Student: What is the target, and where does the binder sit?

Tutor: It is a phosphoribosyltransferase domain-containing protein from Clostridia, possibly just one domain. The site spans several helices and loops.

Student: Here is the target sequence: MGRLTETILDAIYPPNLACAICGSEAHTDIHGLCAECAALIQPAGIIGGSGFIDDIYCAVHYTEHIAAAVHNYKYNDARYLCRFFASLIELPKDWQIDAVQPMPLHPNKLKKRGYNQSALIARELCKKYGLMLDESLAVRIKDTKSQRELDRSQRAENMKNAFSASGSVKNKRILIIDDVFTTGATMNECAKALKVKGAAYIYAASACMAGGDSAQ

And the starting 69-residue minibinder: MKFKFKPGDEDASPEEEEFKKEFKKAYKFGGGDPSNYEDLNIEVDEKYFDDDTDDDDLLEYLLYVALTS

Modelled complex:
């Protein structure tokens, strides 16, 4: 985001106007949280690699109040929360990232939602860290069968071919960004597609951790 | 769609049991009260579980409902 654009956004959506979680007009911290909501944040951290993902970082746990903010972000058009979620992510200093790929959103969901919530977060992070955003490294392939009509075993199998990656990832260290890390199954399939095309290393980062101990 | 979290409710597949196990762990880490787990009965509107929803999205939404209710 350029300096002029940031000035305009600050005039419309000024920092510290209201708590990102509860909406209180109290004094807010560097993340936009009032003291009470800040006290409820549970930091997560580096959880290590899983499957095709070589290292994973999650900023905070998916607790009640975080879950409410995520819901508004995804389903109630609260796109401005991308700045809040991005502010929670503090990428490990030793990560050497060649490009940032937001978790691809299914084309039909993009139509219904109107934005890719992971891409908004990734854009803010790329500005913060001076990283290269590239939304074209992996894409979600349209499925011929409805996920709703499949049983759980069939949905897991269906995800195994859900992504296609560009050969331009060869020898690159790629950071995948998502808003919420759950089991990691979907992200792992994205990472697999990137590795098949020769990506050298896959980092993953999310604002929230909803899964237990590790991705599966 | 309705989700029931009582153990031994039906002939659940291994994948369904694994999903419930992951949900229970995530619910507890999110601050959920374990004594409420078996009383959870969540109806999911097709707005939130449509043809393009994967199991990670479903788990996230179920956690949202359980933690905020």
């Amino acid at each position: 985001m350029g300096r002029l654009t940031e000035t305009i956004l600050d005039a419309i959506y000024p920092p510290n106007l209201a708590c990102a979680i509860c909406g209180s007009e109290a004094h807010t911290d560097i993340h936009g949280l009032c003291a009470e909501c800040a006290a409820l944040i549970q930091p997560a951290g580096i959880i290590g690699g899983s499957g095709f993902i070589d290292d994973i970082y999650c900023a905070v746990h998916y607790t009640e109040h975080i879950a409410a903010a995520v819901h508004n972000y995804k389903y109630n058009d609260a796109r401005y929360l991308c700045r809040f979620f991005a502010s929670l992510i503090e990428l490990p200093k030793d990560w050497q990232i060649d490009a940032v790929q937001p978790m691809p959103l299914h084309p039909n969901k993009l139509k219904k939602r109107g934005y890719n919530q992971s891409a908004l977060i990734a854009r803010e992070l790329c500005k913060k860290y001076g990283l290269m955003l590239d939304e074209s490294l992996a894409v979600r392939i349209k499925d011929t069968k409805s996920q709703r009509e499949l049983d759980r075993s069939q949905r897991a199998e269906n995800m195994k071919n859900a992504f296609s990656a560009s050969g331009s990832v060869k020898n690159k260290r790629i950071l995948i960004i998502d808003d919420v890390f759950t089991t990691g199954a979907t992200m792992n399939e994205c990472a697999k597609a990137l590795k098949v095309k020769g990506a050298a290393y896959i980092y993953a980062a999310s604002a929230c951790m909803a899964g237990g101990d590790s991705a599966q | 769609m309705k989700f029931k979290f009582k153990p031994g409710d039906e002939d659940a597949s291994p994948e369904e049991e694994e999903f419930k196990k992951e949900f229970k762990k995530a619910y507890k880490f999110g601050g959920g009260d374990p004594s409420n787990y078996e009383d959870l009965n969540i109806e999911v509107d097709e707005k939130y579980f449509d043809d393009d929803t994967d199991d990670d999205d479903l788990l996230e939404y179920l956690l949202y409902v359980a933690l905020t209710s």

How are mutations judged?

Tutor: Each variant is compared with the baseline, the best design so far. All structures and outcomes are computed, not measured.

Student: What do A26H and F29E do in the binder's first helix?

Tutor: Together they are predicted to weaken binding. A26 only grazes the target; H26 hydrogen-bonds to the backbone of target A210. E29 does likewise with target G212, where F29 packed. The new bonds may not repay the cost of burying polar groups, but neither mutation is isolated.

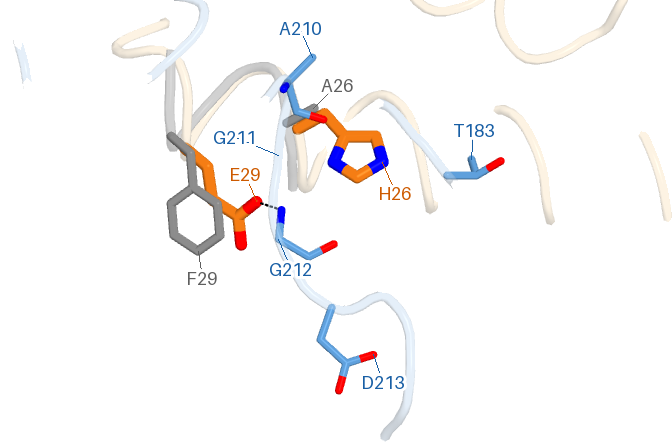
A26H and F29E near target A210, G211 and G212, with old side chains gray, new ones orange and target residues blue. Only one of the repeated predictions is pictured each time, with dashes for its possible hydrogen bonds; the text goes by what most predictions agree on, which may be fewer bonds.

Student: And G30N, in the same helix?

Tutor: It scores level with the baseline. Glycine hardly touches the target, while asparagine packs against target Y62 and bonds to the A210 backbone. Binder D56 loses a backbone bond to target T183, perhaps offsetting that.

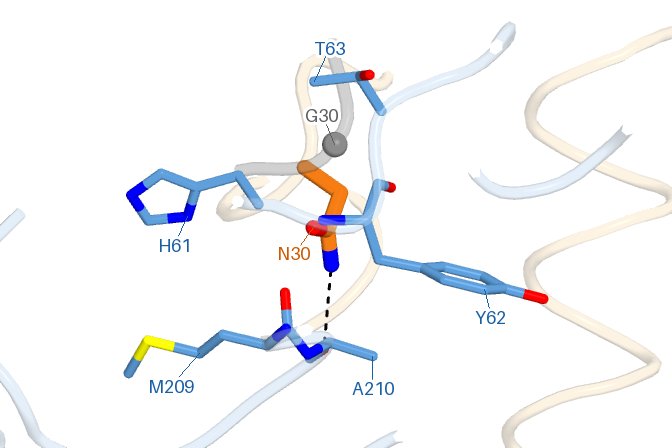
G30N beside target Y62 and A210.

Student: What about D51E in the loop, with Y61F in the third helix?

Tutor: The predicted effect is neutral. D51's hydrogen bonds to target S146 and the Q147 backbone disappear, so they seem dispensable here. Either ring at 61 only brushes target H71.

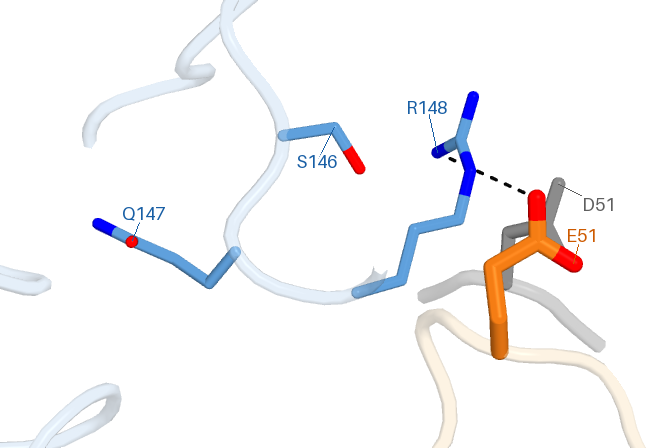
D51E near target S146, Q147 and R148.

Student: K25P with D52N?

Tutor: The calculation strongly disfavors them, and no reliable pose emerges. Previously K25 grazed target G212, and loop residue D52 hydrogen-bonded to target H106 and N108. Proline could disrupt the first helix, and asparagine removes a charge near target K109; either might be responsible.

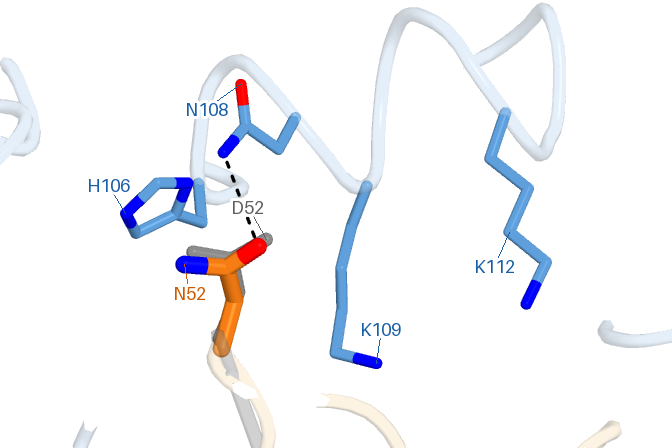
D52N with target H106, N108 and K109.

Student: T53D, next along the loop?

Tutor: Predicted binding is essentially unchanged. A hydrogen bond to target K109 becomes a salt bridge. That lysine already pairs with binder D50, so another acid may add little.

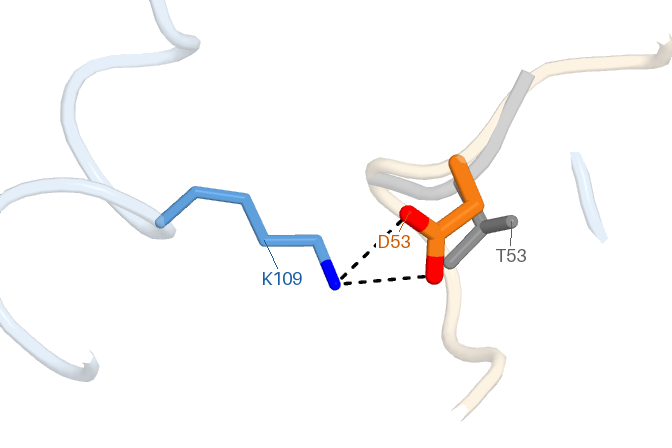
T53D beside target K109.

Student: How does E60A fare in the third helix?

Tutor: It ties with the baseline in the calculation. Alanine keeps the backbone bond to target Y62 but gives up packing and a salt bridge with target K74. It also removes an acid near target D179, which may compensate.

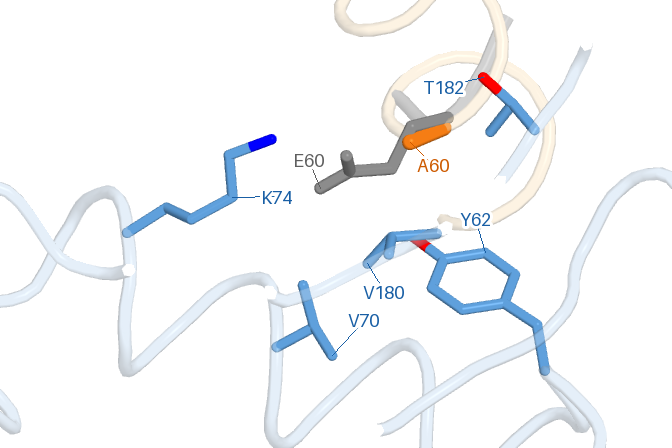
E60A among target Y62, K74 and V180.

Student: And A26G?

Tutor: It is predicted to strengthen binding, and becomes the baseline. Like alanine, glycine scarcely touches target A210. Elsewhere, binder E16 and E46 gain salt bridges with target R152 and R148, and E22 packs against target T183. Removing the methyl may let the helix settle differently.

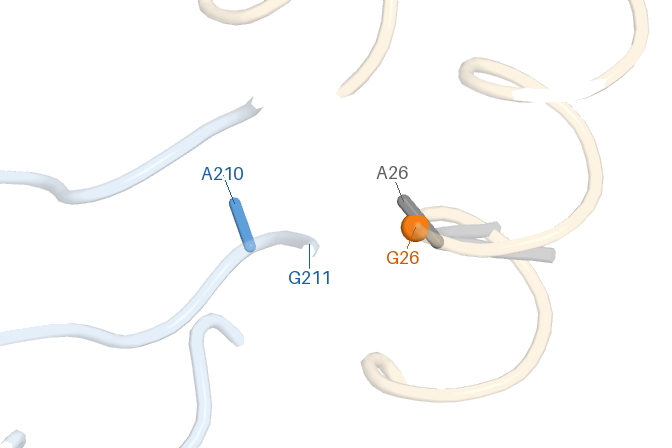
A26G beside target A210 and G211.

Student: What about F3Y in the first strand, with D57E in the third helix?

Tutor: The predicted effect is positive, so both join A26G in the baseline. F3 only skimmed target R152, whereas tyrosine, with its added hydroxyl, hydrogen-bonds to it. Either acid at 57 makes just glancing contact with target K109. The new bond is a plausible cause, though the pair is not separated.

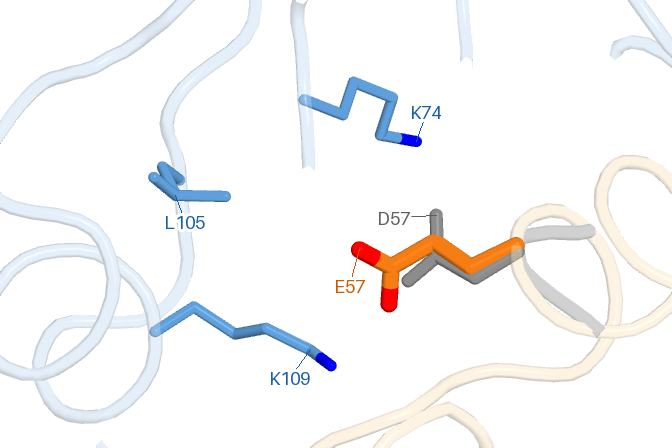
D57E near target K74 and K109.

Student: What does G30N do on this baseline?

Tutor: It scores far below it. The pose shifts, N30 finds no stable partner, and binder Y3 and E15 leave target R152. A mutation's effect evidently depends on its background.

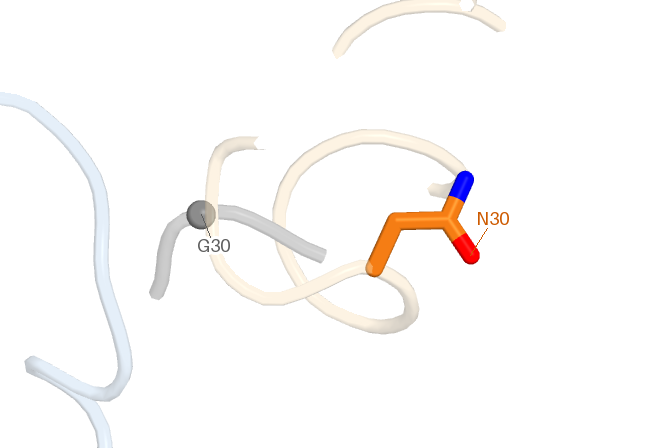
G30N, with the old binder laid onto the new pose and no target residue close enough to draw.

Student: And G30N with E22K, also in the first helix?

Tutor: The predicted effect is strongly negative. N30 now bonds to target H61 and the backbones of Y62 and G212, but K22 loses glutamate's packing against target T183, and Y3 and E15 again leave R152. Since G30N alone does poorly here, E22K cannot be singled out.

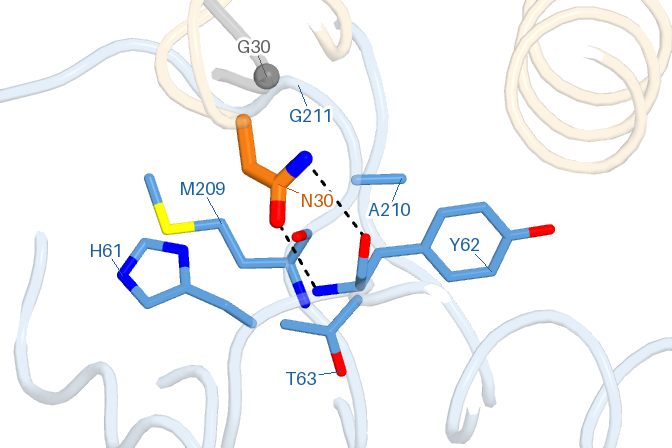
G30N near target H61, Y62 and A210, with the old binder laid onto the new pose.

Student: G30N with K25E?

Tutor: The calculation shows no real difference from the baseline. K25's salt bridge to target D213 is gone, while N30 bonds to the backbones of target Y62 and A210. Y3 and E15 stay on R152. K25E appears to offset G30N, though the contacts don't show how.

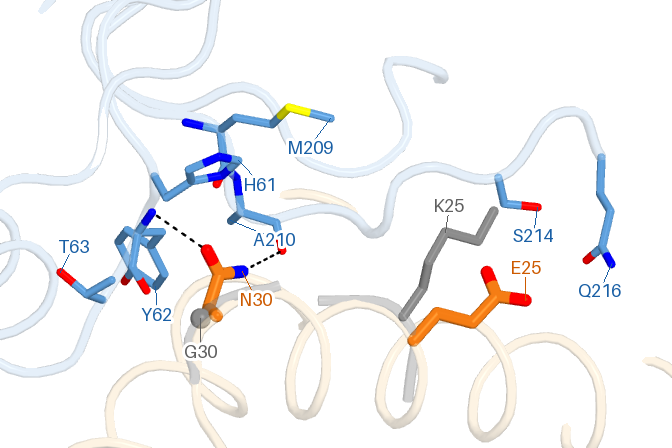
G30N and K25E near target Y62, A210 and S214.

Student: What about D50E and D51S in the loop?

Tutor: The pair is disfavored by the calculation. D50 bridged target K109 and K112; the longer glutamate keeps only K112. S51 still touches target S146 but loses aspartate's hydrogen bonds. Because an earlier variant shed those bonds harmlessly, position 50 is the likelier cause.

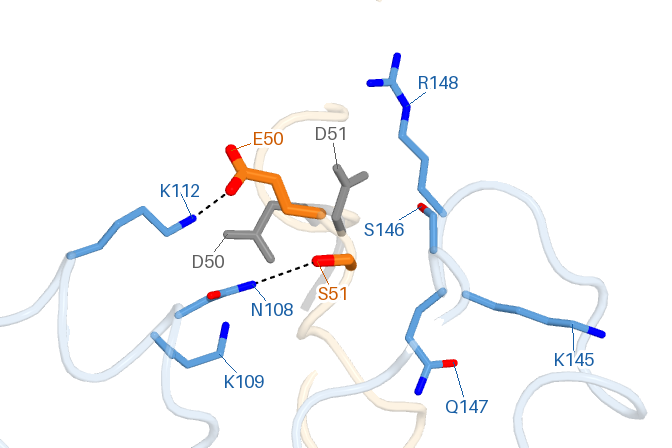
D50E and D51S with target K109, K112 and S146.

Student: F19E in the first helix, with Y64F in the third?

Tutor: They are predicted to weaken binding greatly. F64 keeps tyrosine's packing against target A67, A68 and H71. But F19 lay against target R152, and E19 has no lasting contact. The pose shifts, and Y3 and E15 let go too. Aromatic rings pack well against arginine, so I suspect F19E.

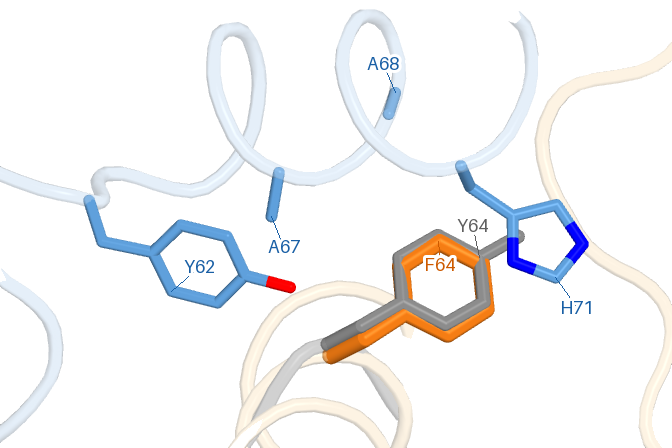
Y64F against target A67, A68 and H71.

Student: And F29K?

Tutor: The predicted effect is negligible. In this baseline F29 only brushes target H61 and G212, and lysine is similarly loose, even near acidic D213. The position seems peripheral.

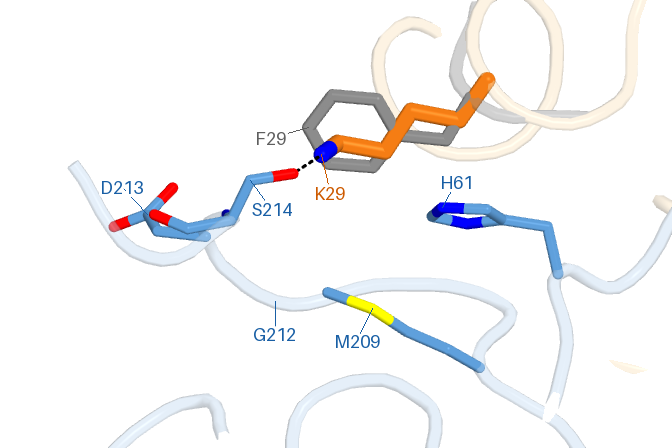
F29K near target H61, G212 and D213.

Student: E16R, with L58W in the third helix?

Tutor: This variant scores far below the baseline. E16 formed a salt bridge with target R152, which L58 grazed. Neither replacement holds a contact, and Y3 and E15 detach from R152. Losing the bridge could explain it, although tryptophan's bulk may contribute.

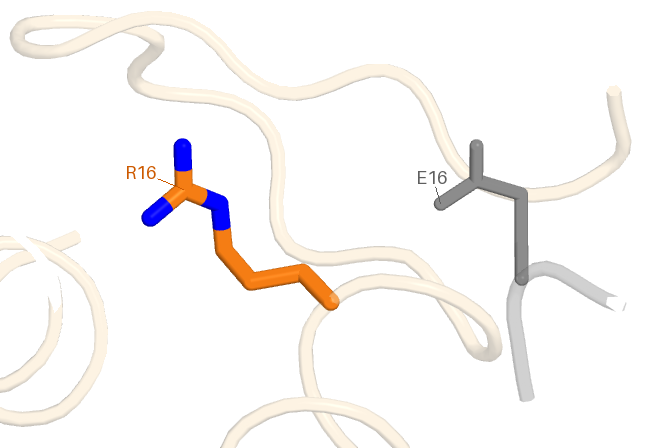
E16R, with the old binder laid onto the new pose and no target residue close enough to draw.

Student: What does D52Y do?

Tutor: It is heavily disfavored by the calculation. Tyrosine retains contact with target H106 and the hydrogen bond to N108, but loses K109, while Y3 and E15 come off R152. Together with the D52N variant, this suggests an acid suits this basic patch.

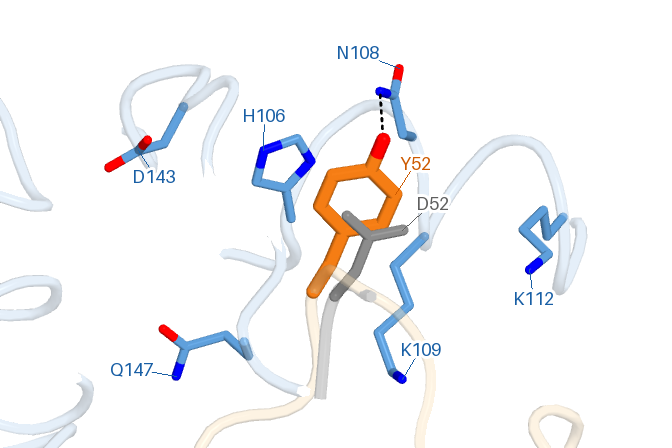
D52Y with target H106, N108 and K109.

Student: And E16D?

Tutor: Predicted binding weakens sharply. Aspartate keeps the charge but loses the packing and salt bridge with target R152, and Y3 and E15 lose their hold as well. Glutamate's extra reach, or its greater helix propensity, probably matters.

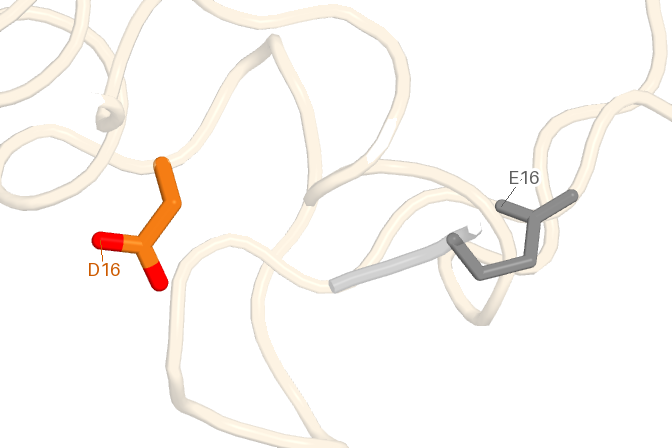
E16D, with the old binder laid onto the new pose and no target residue close enough to draw.

Student: Which design comes out best?

Tutor: The one carrying F3Y, A26G and D57E, which scores far above the start and has a confidently predicted interface.

Its sequence is: MKYKFKPGDEDASPEEEEFKKEFKKGYKFGGGDPSNYEDLNIEVDEKYFDDDTDDDELLEYLLYVALTS

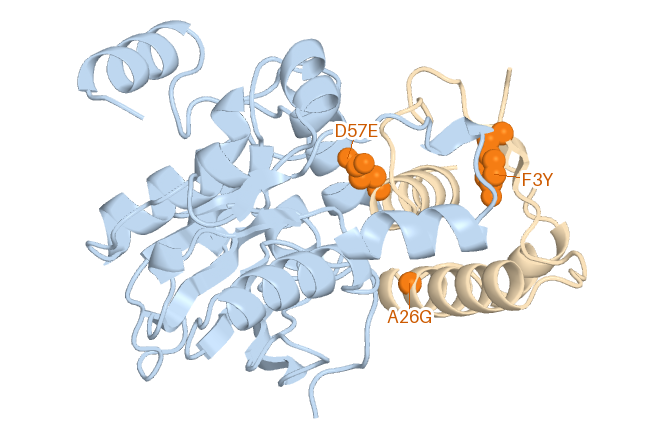
The final complex, target pale blue and binder pale orange, with side chains that differ from the start as orange spheres.

Student: So what does this target want from a binder?

Tutor: The predictions favor surrounding target R152 with binder Y3's hydroxyl, F19's ring, glutamates at 15 and 16, and aspartate at 55. The Y3 and E15 contacts vanish repeatedly in the worst variants. They also favor an acidic loop, with aspartates at 50 and 52 near target K109, and glycine at 26.

Binder D56 hydrogen-bonds to target T182, T183 and T186, and aromatic Y48 and Y64 pack against target H71, though the need for these is untested. Positions 29, 53 and 60 look tolerant.

The calculations argue against shortening E16, removing the acid at 52, or introducing G30N alone into this design, and less conclusively against proline at 25 or losing F19's ring. New hydrogen bonds appear to be worth little if the contacts around R152 are lost.